# Supplementary Note: Sequential substitutions in an antibody Fv directed at a glycine cleavage system H protein

## Starting design and target

The target was the glycine cleavage system H protein from Thermosynechococcus vestitus, which carries a lipoyl group between the enzymes of glycine breakdown. All structures and binding outcomes described here are computational predictions, and only experiments could confirm them.

Target sequence: MTLTYPEDLQYLDSHEYLRLEGDTATLGISAFAVDQLGDIVFVELPAVGDALEPGERFGTIESVKAVEDLYAPLGGTVIAVNQAVIDNPEQIAADPYGEGWLVKVQVSTLPTGLLSAADYRALVEGS

The binder was an antibody Fv, numbered sequentially along each chain.

Starting design: VH: EVQLVESGGGLVQPGGSLRLSCAASGYASINGEAHWVRQAPGKGLEWVGYNPLFSGKSNYNEKFKGRFTISSDKSKNTAYLQMNSLRAEDTAVYYCSRYIPFFGLHYWGQGTLVTVSS VL: DIQMTQSPSSLSASVGDRVTITCRASQAILAKLAWYQQKPGKAPKLLIYSADNLQTGVPSRFSGSGSGTDFTLTISSLQPEDFATYYCQEYLGKPFTFGQGTKVEIK

In the modelled complex, VH supplied most of the contacts. In CDR-H3, Phe102 packed against target His15, Ala33, Gln36, Leu37 and Glu68, Phe103 met Phe32 and Val124, and Pro101 lay on Ser14. CDR-H1 approached Leu12, Asp13, Tyr71, Pro111 and Leu115, while Phe54 of CDR-H2 covered Pro54 and Gly55. In VL, Leu30, Ala31 and Lys32 of CDR-L1 ran along the strand residues Lys65 to Glu68, and Asn53 and Thr56 of CDR-L2 reached Gln36 and Gly126. This design was the first incumbent; each candidate below was compared with the incumbent of its time.

## 1. VH Phe102Lys/VL Asn53Leu

This candidate ranked far worse than the starting design, which remained the incumbent. Phe102 had filled a largely nonpolar site beside the target helix, and Asn53 had hydrogen-bonded to target Gln36. With both substitutions the model no longer settled on a dependable binding arrangement, so no new contacts can be described. Lysine lacks the aromatic surface of phenylalanine, which may account for part of the fall, but the two changes were not separated.

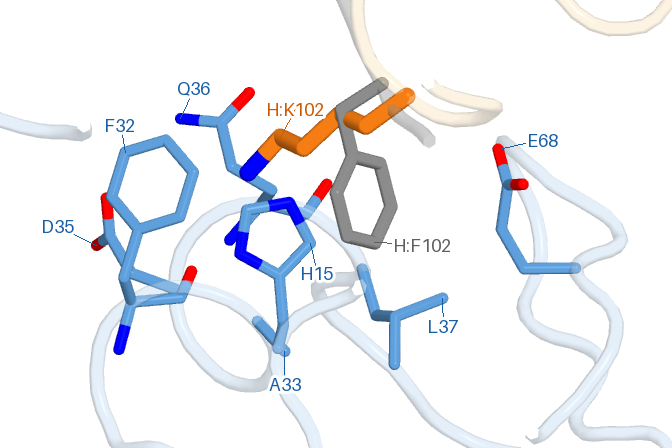
VH Phe102Lys laid onto the earlier pose, with the old side chain in gray, the new one in orange and target residues, including His15, Phe32, Ala33, Gln36, Leu37 and Glu68, in blue. Dashes in these pictures mark polar contacts in a single prediction; the discussion ignores those that don't recur across predictions.

## 2. VH Ile30Met/VH Tyr107Trp

Predicted affinity was essentially unchanged, and the incumbent was kept. In CDR-H1, Ile30 had packed on target Leu12 and Pro111; Met30 rested on Thr112 and Gly113 instead. In CDR-H3, Tyr107 had only grazed Leu123, whereas Trp107 packed against it. One nonpolar residue replaced another at position 30, which may be why the shift in partners carried no visible cost.

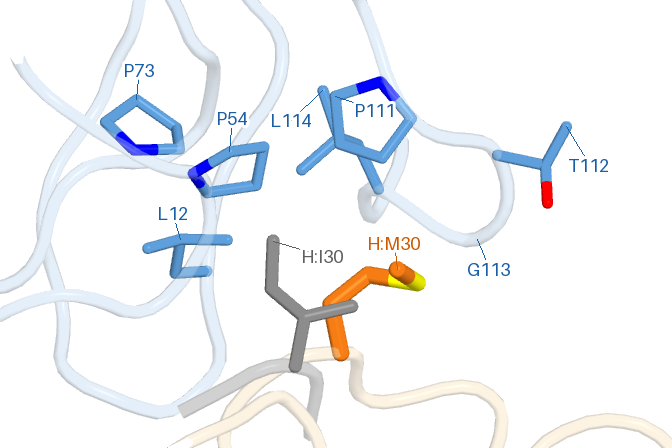
VH Ile30Met beside target residues Leu12, Pro111, Thr112 and Gly113.

## 3. VH Tyr27Asp/VH Pro101Trp

The pair was predicted to be strongly harmful, and the starting design stayed in place. Tyr27 of CDR-H1 had packed on target Leu115, while Pro101 of CDR-H3 had packed on Ser14 and formed a backbone hydrogen bond to His15. The model gave no trustworthy placement for the new side chains. Tryptophan is much larger than proline and may not have fitted there, although the contribution of Asp27 cannot be excluded.

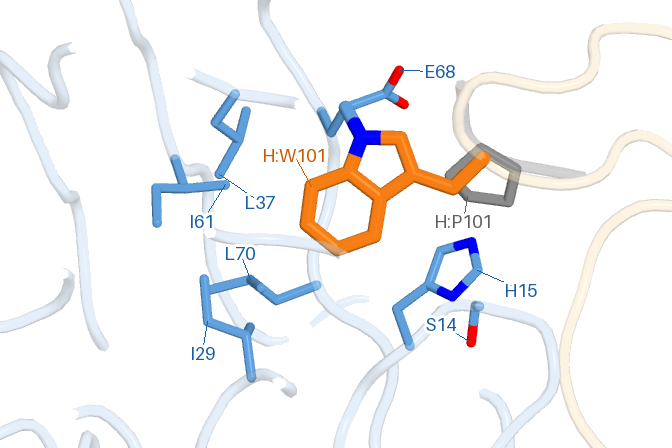
VH Pro101Trp near target residues Ser14, His15, Leu37 and Glu68.

## 4. VH Asn31Gly/VL Leu30Pro

This candidate ranked worse than the incumbent, which was retained. Asn31 in CDR-H1 had packed on target Tyr71; Gly31, with no side chain to offer, made only marginal contact with Gly55. In CDR-L1, Leu30 had packed on Lys65 and Ala66, but Pro30 scarcely met Lys65. The neighboring VL Ala31 also lost its backbone pairing with Lys65, and Lys32 its packing on Ala66. Ile30 of VH gained packing on Pro54. The loss of side-chain contact on both chains probably contributed, in unknown proportions.

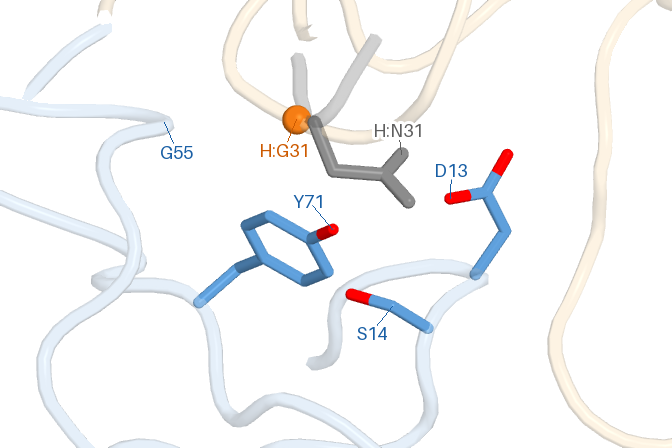
VH Asn31Gly facing target residues Asp13, Ser14, Gly55 and Tyr71.

## 5. VH Pro101Ser/VL Lys32Ala

Predicted affinity fell, and the starting design was again kept. Ser101 preserved the backbone hydrogen bond to target His15 and added a hydrogen bond to Glu68, but it gave up the packing on Ser14. In CDR-L1, Lys32 had packed on Ala66, hydrogen-bonded to the backbone of Val67 and formed a salt bridge with Glu68; Ala32 retained little beyond a light touch on Lys65. VH Phe54 also lost its packing on Pro54 and Gly55. Alanine can supply neither the charge nor the hydrogen bond of lysine, a plausible but unisolated cause.

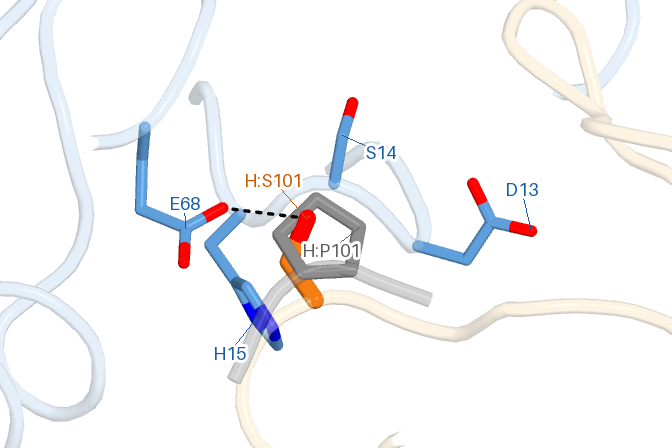
VH Pro101Ser beside target residues Asp13, Ser14, His15 and Glu68.

## 6. VH Ala28Ile/VH Asn31Tyr

The candidate ranked better and became the new incumbent. Both substitutions lay in CDR-H1. Ala28 had made no steady contact and Ile28 only brushed target Asp13. Asn31 had packed on Tyr71, whereas Tyr31 packed on Leu12, Pro54 and Leu114 and hydrogen-bonded to the backbone of Thr112. Tyr27 now packed on Asp119 and Tyr107 on Leu123, while Glu33 lost its hydrogen bond to Tyr71. Tyrosine combines an aromatic ring with a polar hydroxyl, which suits this mixed surface and may explain much of the gain.

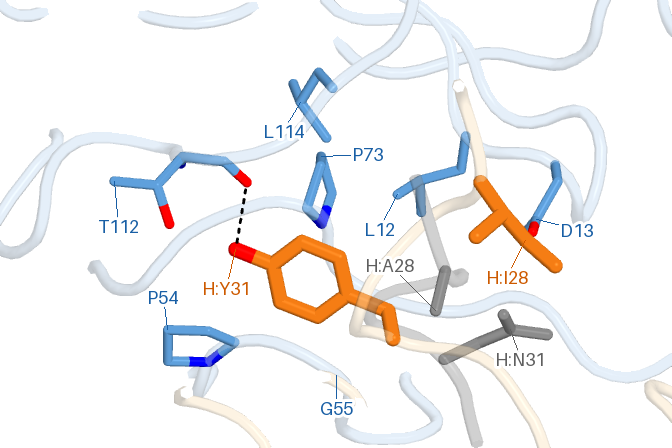
VH Ala28Ile and Asn31Tyr with target residues Leu12, Asp13, Pro54, Thr112 and Leu114.

## 7. VH Tyr27Arg/VL Leu30Asp

These substitutions were predicted to be harmless together, with no gain to carry forward. Arg27 still packed on target Asp119, perhaps helped by opposite charge. Asp30 lost Leu30's packing on Lys65 and Ala66 and barely met Lys65, and VL Ala31 lost its backbone pairing with the same lysine. The contacts alone do not show why these losses went without a penalty.

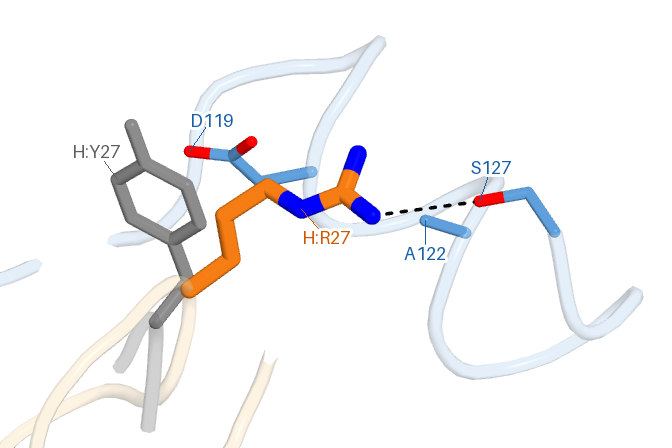
VH Tyr27Arg near target residues Asp119, Ala122 and Ser127.

## 8. VL Asn53Thr/VL Thr56Arg

This candidate ranked worse, leaving the incumbent from trial 6 in place. Both positions belong to CDR-L2. Residue 53 touched target Gln36 only weakly before and after. Thr56 had hydrogen-bonded to the backbone of Glu125 and packed on Glu125 and Gly126; Arg56 kept the hydrogen bond and the contact with Glu125 but lost Gly126. The larger side chain may have fitted this spot less well, though the visible change was small.

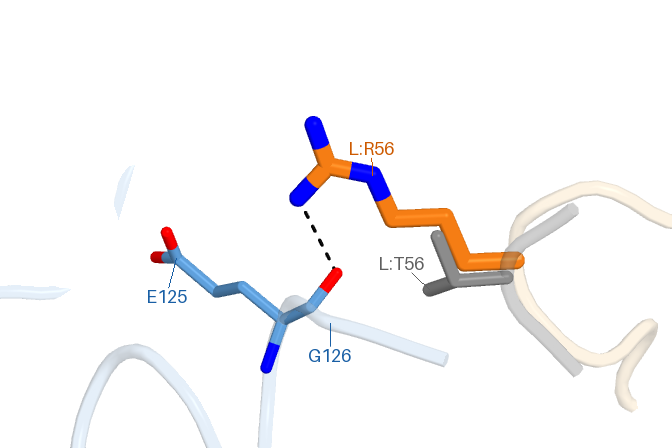
VL Thr56Arg beside target residues Glu125 and Gly126.

## 9. VH Ser55Asn/VL Leu30Thr

No clear change in rank followed, and the incumbent stood. In CDR-H2, Ser55 had lightly touched target Pro54 and Gly55, and Asn55 lightly touched Gly55 and Glu56. Thr30 in CDR-L1 lost the packing of Leu30 on Lys65 and Ala66, and Ala31 again lost its backbone pairing with Lys65. As in trial 7, the model tolerated a weaker contact here, for reasons the structure does not reveal.

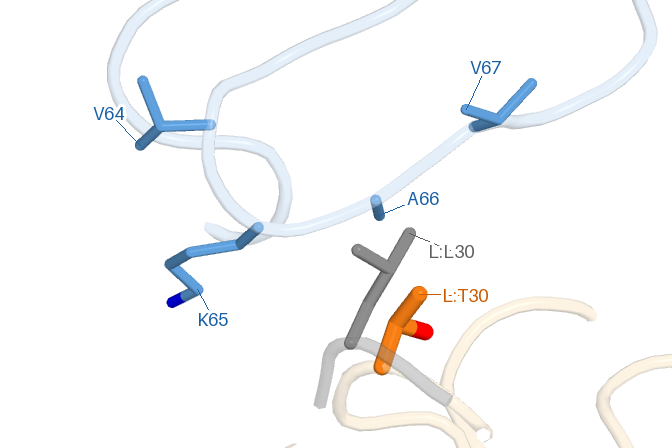
VL Leu30Thr along target residues Val64, Lys65, Ala66 and Val67.

## 10. VH Tyr31Leu/VL Thr56Gln

Predicted affinity fell, so neither substitution was adopted. Tyr31 had packed on target Leu12, Pro54 and Leu114 and hydrogen-bonded to the backbone of Thr112; Leu31 kept only Leu12. Gln56 retained packing on Gly126 but lost both contacts with Glu125. Leucine has neither the ring nor the hydroxyl of tyrosine, which probably mattered, although Gln56 may have shared in the effect.

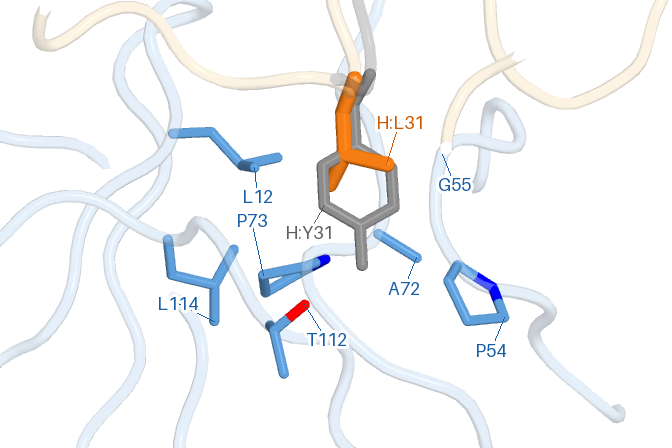
VH Tyr31Leu among target residues Leu12, Pro54, Thr112 and Leu114.

## 11. VH Pro52Arg/VL Leu30Lys

The pair was predicted to be helpful, and this candidate became the incumbent. In CDR-H2, Pro52 had made no steady contact, whereas Arg52 packed on target Tyr71. In CDR-L1, Lys30 kept the packing on Lys65 and Ala66, extended it to Glu62 and Val67, and added a salt bridge with Glu62 and a hydrogen bond to the backbone of Ser63. VL Thr56 lost its packing on Gly126. The charge match between Lys30 and Glu62 offers one possible reason, but the gain could equally have come from Arg52.

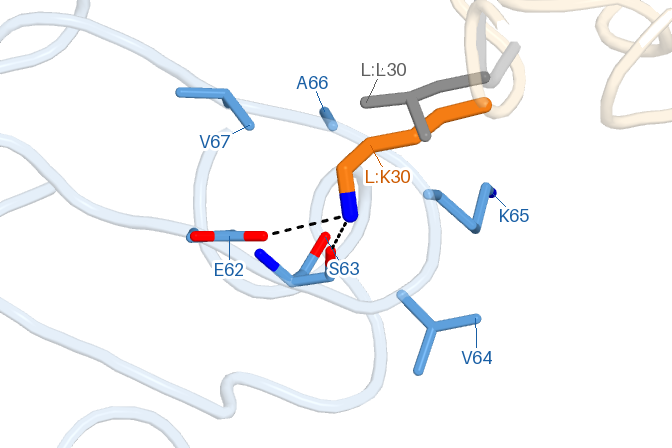
VL Leu30Lys with target residues Glu62, Ser63, Lys65, Ala66 and Val67.

## 12. VH Phe54Leu/VH Ser55Thr/VH Ser58Thr/VH His106Lys

This candidate ranked better than its predecessor and replaced it as the incumbent. Leu54 kept the packing on target Pro54 but gave up Gly55, while Thr55 packed on Gly55 and Glu56, which Ser55 had merely grazed. Residue 58 made no steady contact in either form. In CDR-H3, His106 had barely met Leu123, and Lys106 hydrogen-bonded to its backbone. Tyr31 gained a hydrogen bond to the backbone of Pro73. Added polar contacts may have helped, but no single substitution can be credited.

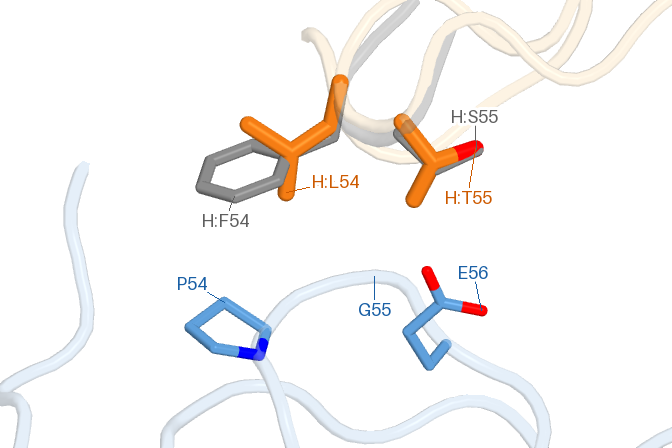
VH Phe54Leu and Ser55Thr over target residues Pro54, Gly55 and Glu56.

## 13. VL Lys30Leu/VL Leu92Tyr

The ranking hardly moved, and the incumbent was kept. Leu30 packed on target Lys65 and Ala66 but lost the salt bridge with Glu62 and the hydrogen bond to Ser63. Residue 92 in CDR-L3 made no steady contact in either form. VL Thr56 gained a backbone hydrogen bond to Ser127, while VH Phe102 lost packing on Phe32. Leucine's nonpolar contact may have sufficed, which casts doubt on how much Lys30 had contributed in trial 11.

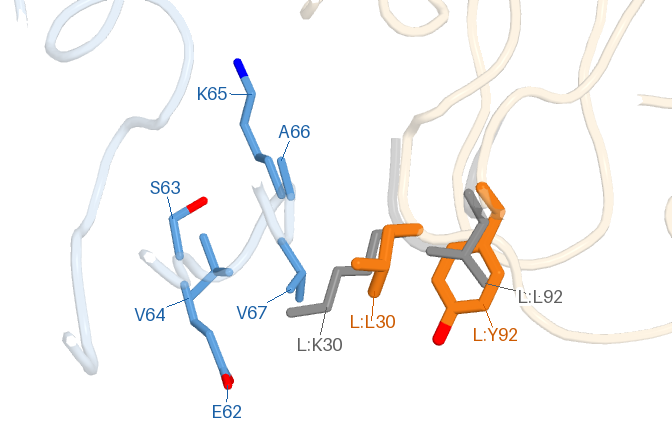
VL Lys30Leu and Leu92Tyr, with target residues Glu62, Ser63, Lys65, Ala66 and Val67.

## 14. VH Tyr99His/VL Lys32His

Together these substitutions were predicted to be harmless, and the incumbent did not change. Tyr99 in CDR-H3 had only brushed target Glu68, and His99 made no steady contact. In CDR-L1, His32 lost the salt bridge with Glu68 but kept the packing on Ala66 and the hydrogen bond to the backbone of Val67, and added packing on Val67. Those retained contacts may explain why histidine was tolerated.

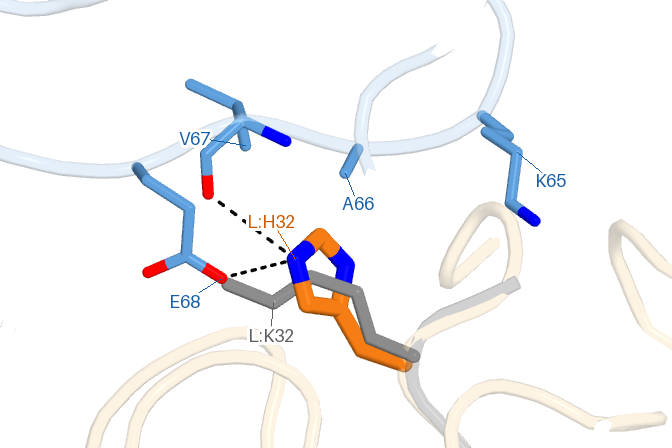
VL Lys32His beside target residues Lys65, Ala66, Val67 and Glu68.

## 15. VH Tyr27Leu/VL Lys30Tyr

Predicted affinity stayed about level, so the incumbent was retained. Tyr27 had packed on target Asp119, Ala122 and Leu123; Leu27 kept only Asp119. Tyr30 exchanged the salt bridge with Glu62 for a hydrogen bond and packed on Glu62, Lys65, Ala66 and Val67. Its polar and aromatic character may have made it an adequate replacement for lysine.

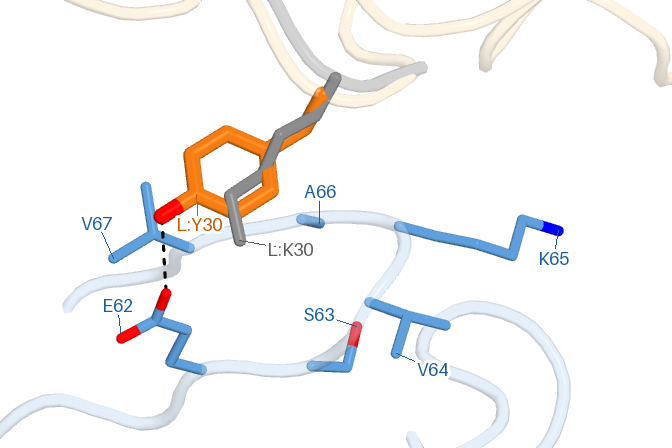
VL Lys30Tyr along target residues Glu62, Ser63, Lys65, Ala66 and Val67.

## 16. VH Glu33Leu/VH Phe102Ser

This candidate ranked far worse, and the incumbent from trial 12 was kept. Glu33 had only lightly touched target Tyr71, and Leu33 made no steady contact. Phe102 had packed on His15, Phe32, Ala33, Gln36, Leu37 and Glu68; Ser102 kept only Gln36, through packing and a hydrogen bond. The loss of a large aromatic side chain is the likelier cause, though Leu33 was not tested alone.

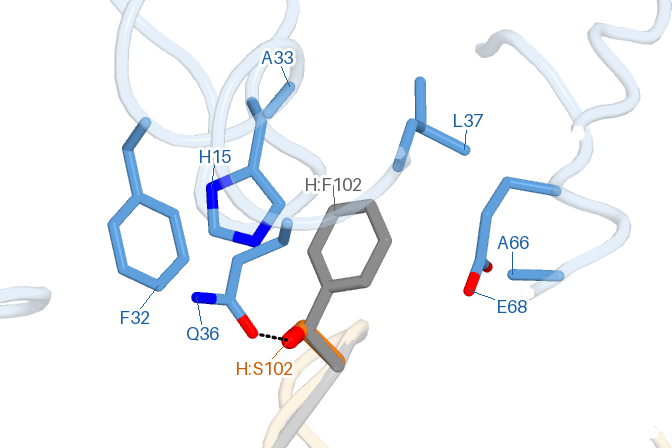
VH Phe102Ser among target residues His15, Phe32, Ala33, Gln36, Leu37 and Glu68.

## Final design

The candidate from trial 12 was the overall best and ranked far better than the starting design. It carried Ala28Ile, Asn31Tyr, Pro52Arg, Phe54Leu, Ser55Thr, Ser58Thr and His106Lys in VH, and Leu30Lys in VL.

Final design: VH: EVQLVESGGGLVQPGGSLRLSCAASGYISIYGEAHWVRQAPGKGLEWVGYNRLLTGKTNYNEKFKGRFTISSDKSKNTAYLQMNSLRAEDTAVYYCSRYIPFFGLKYWGQGTLVTVSS VL: DIQMTQSPSSLSASVGDRVTITCRASQAIKAKLAWYQQKPGKAPKLLIYSADNLQTGVPSRFSGSGSGTDFTLTISSLQPEDFATYYCQEYLGKPFTFGQGTKVEIK

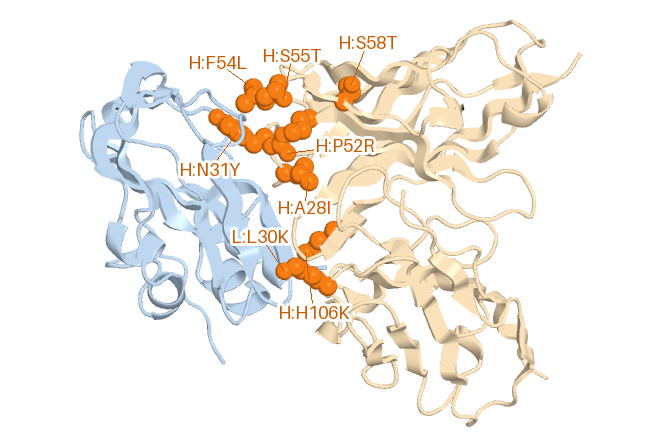
The whole final complex, with the target in pale blue, the binder in pale orange and the side chains that differ from the start as orange spheres.

## What this target wants from a binder

The predictions favor a large aromatic residue at VH 102, set against target His15, Phe32, Ala33, Gln36, Leu37 and Glu68. Lysine and serine there both accompanied large predicted losses, each alongside a second substitution. At VH 31 they favor tyrosine, which can both pack and hydrogen-bond near Leu12, Pro54 and Thr112; glycine and leucine appeared in candidates that ranked worse. Proline at VH 101 is best kept, since tryptophan and serine each appeared in a losing pair.

In VL, position 32 appears to need a side chain that can hydrogen-bond to the backbone of Val67: histidine was tolerated, whereas alanine appeared in a losing pair. Threonine at VL 56 looks preferable to the larger arginine or glutamine, though neither was tested alone. VL 30 was permissive, accepting leucine, lysine, tyrosine, threonine and aspartate; only proline coincided with a loss, and that was alongside VH Asn31Gly. VH 27 tolerated arginine and leucine, while aspartate was tested only beside the disruptive Pro101Trp pairing. The CDR-H2 changes and VH His106Lys belong to winning combinations, but their separate values remain unresolved.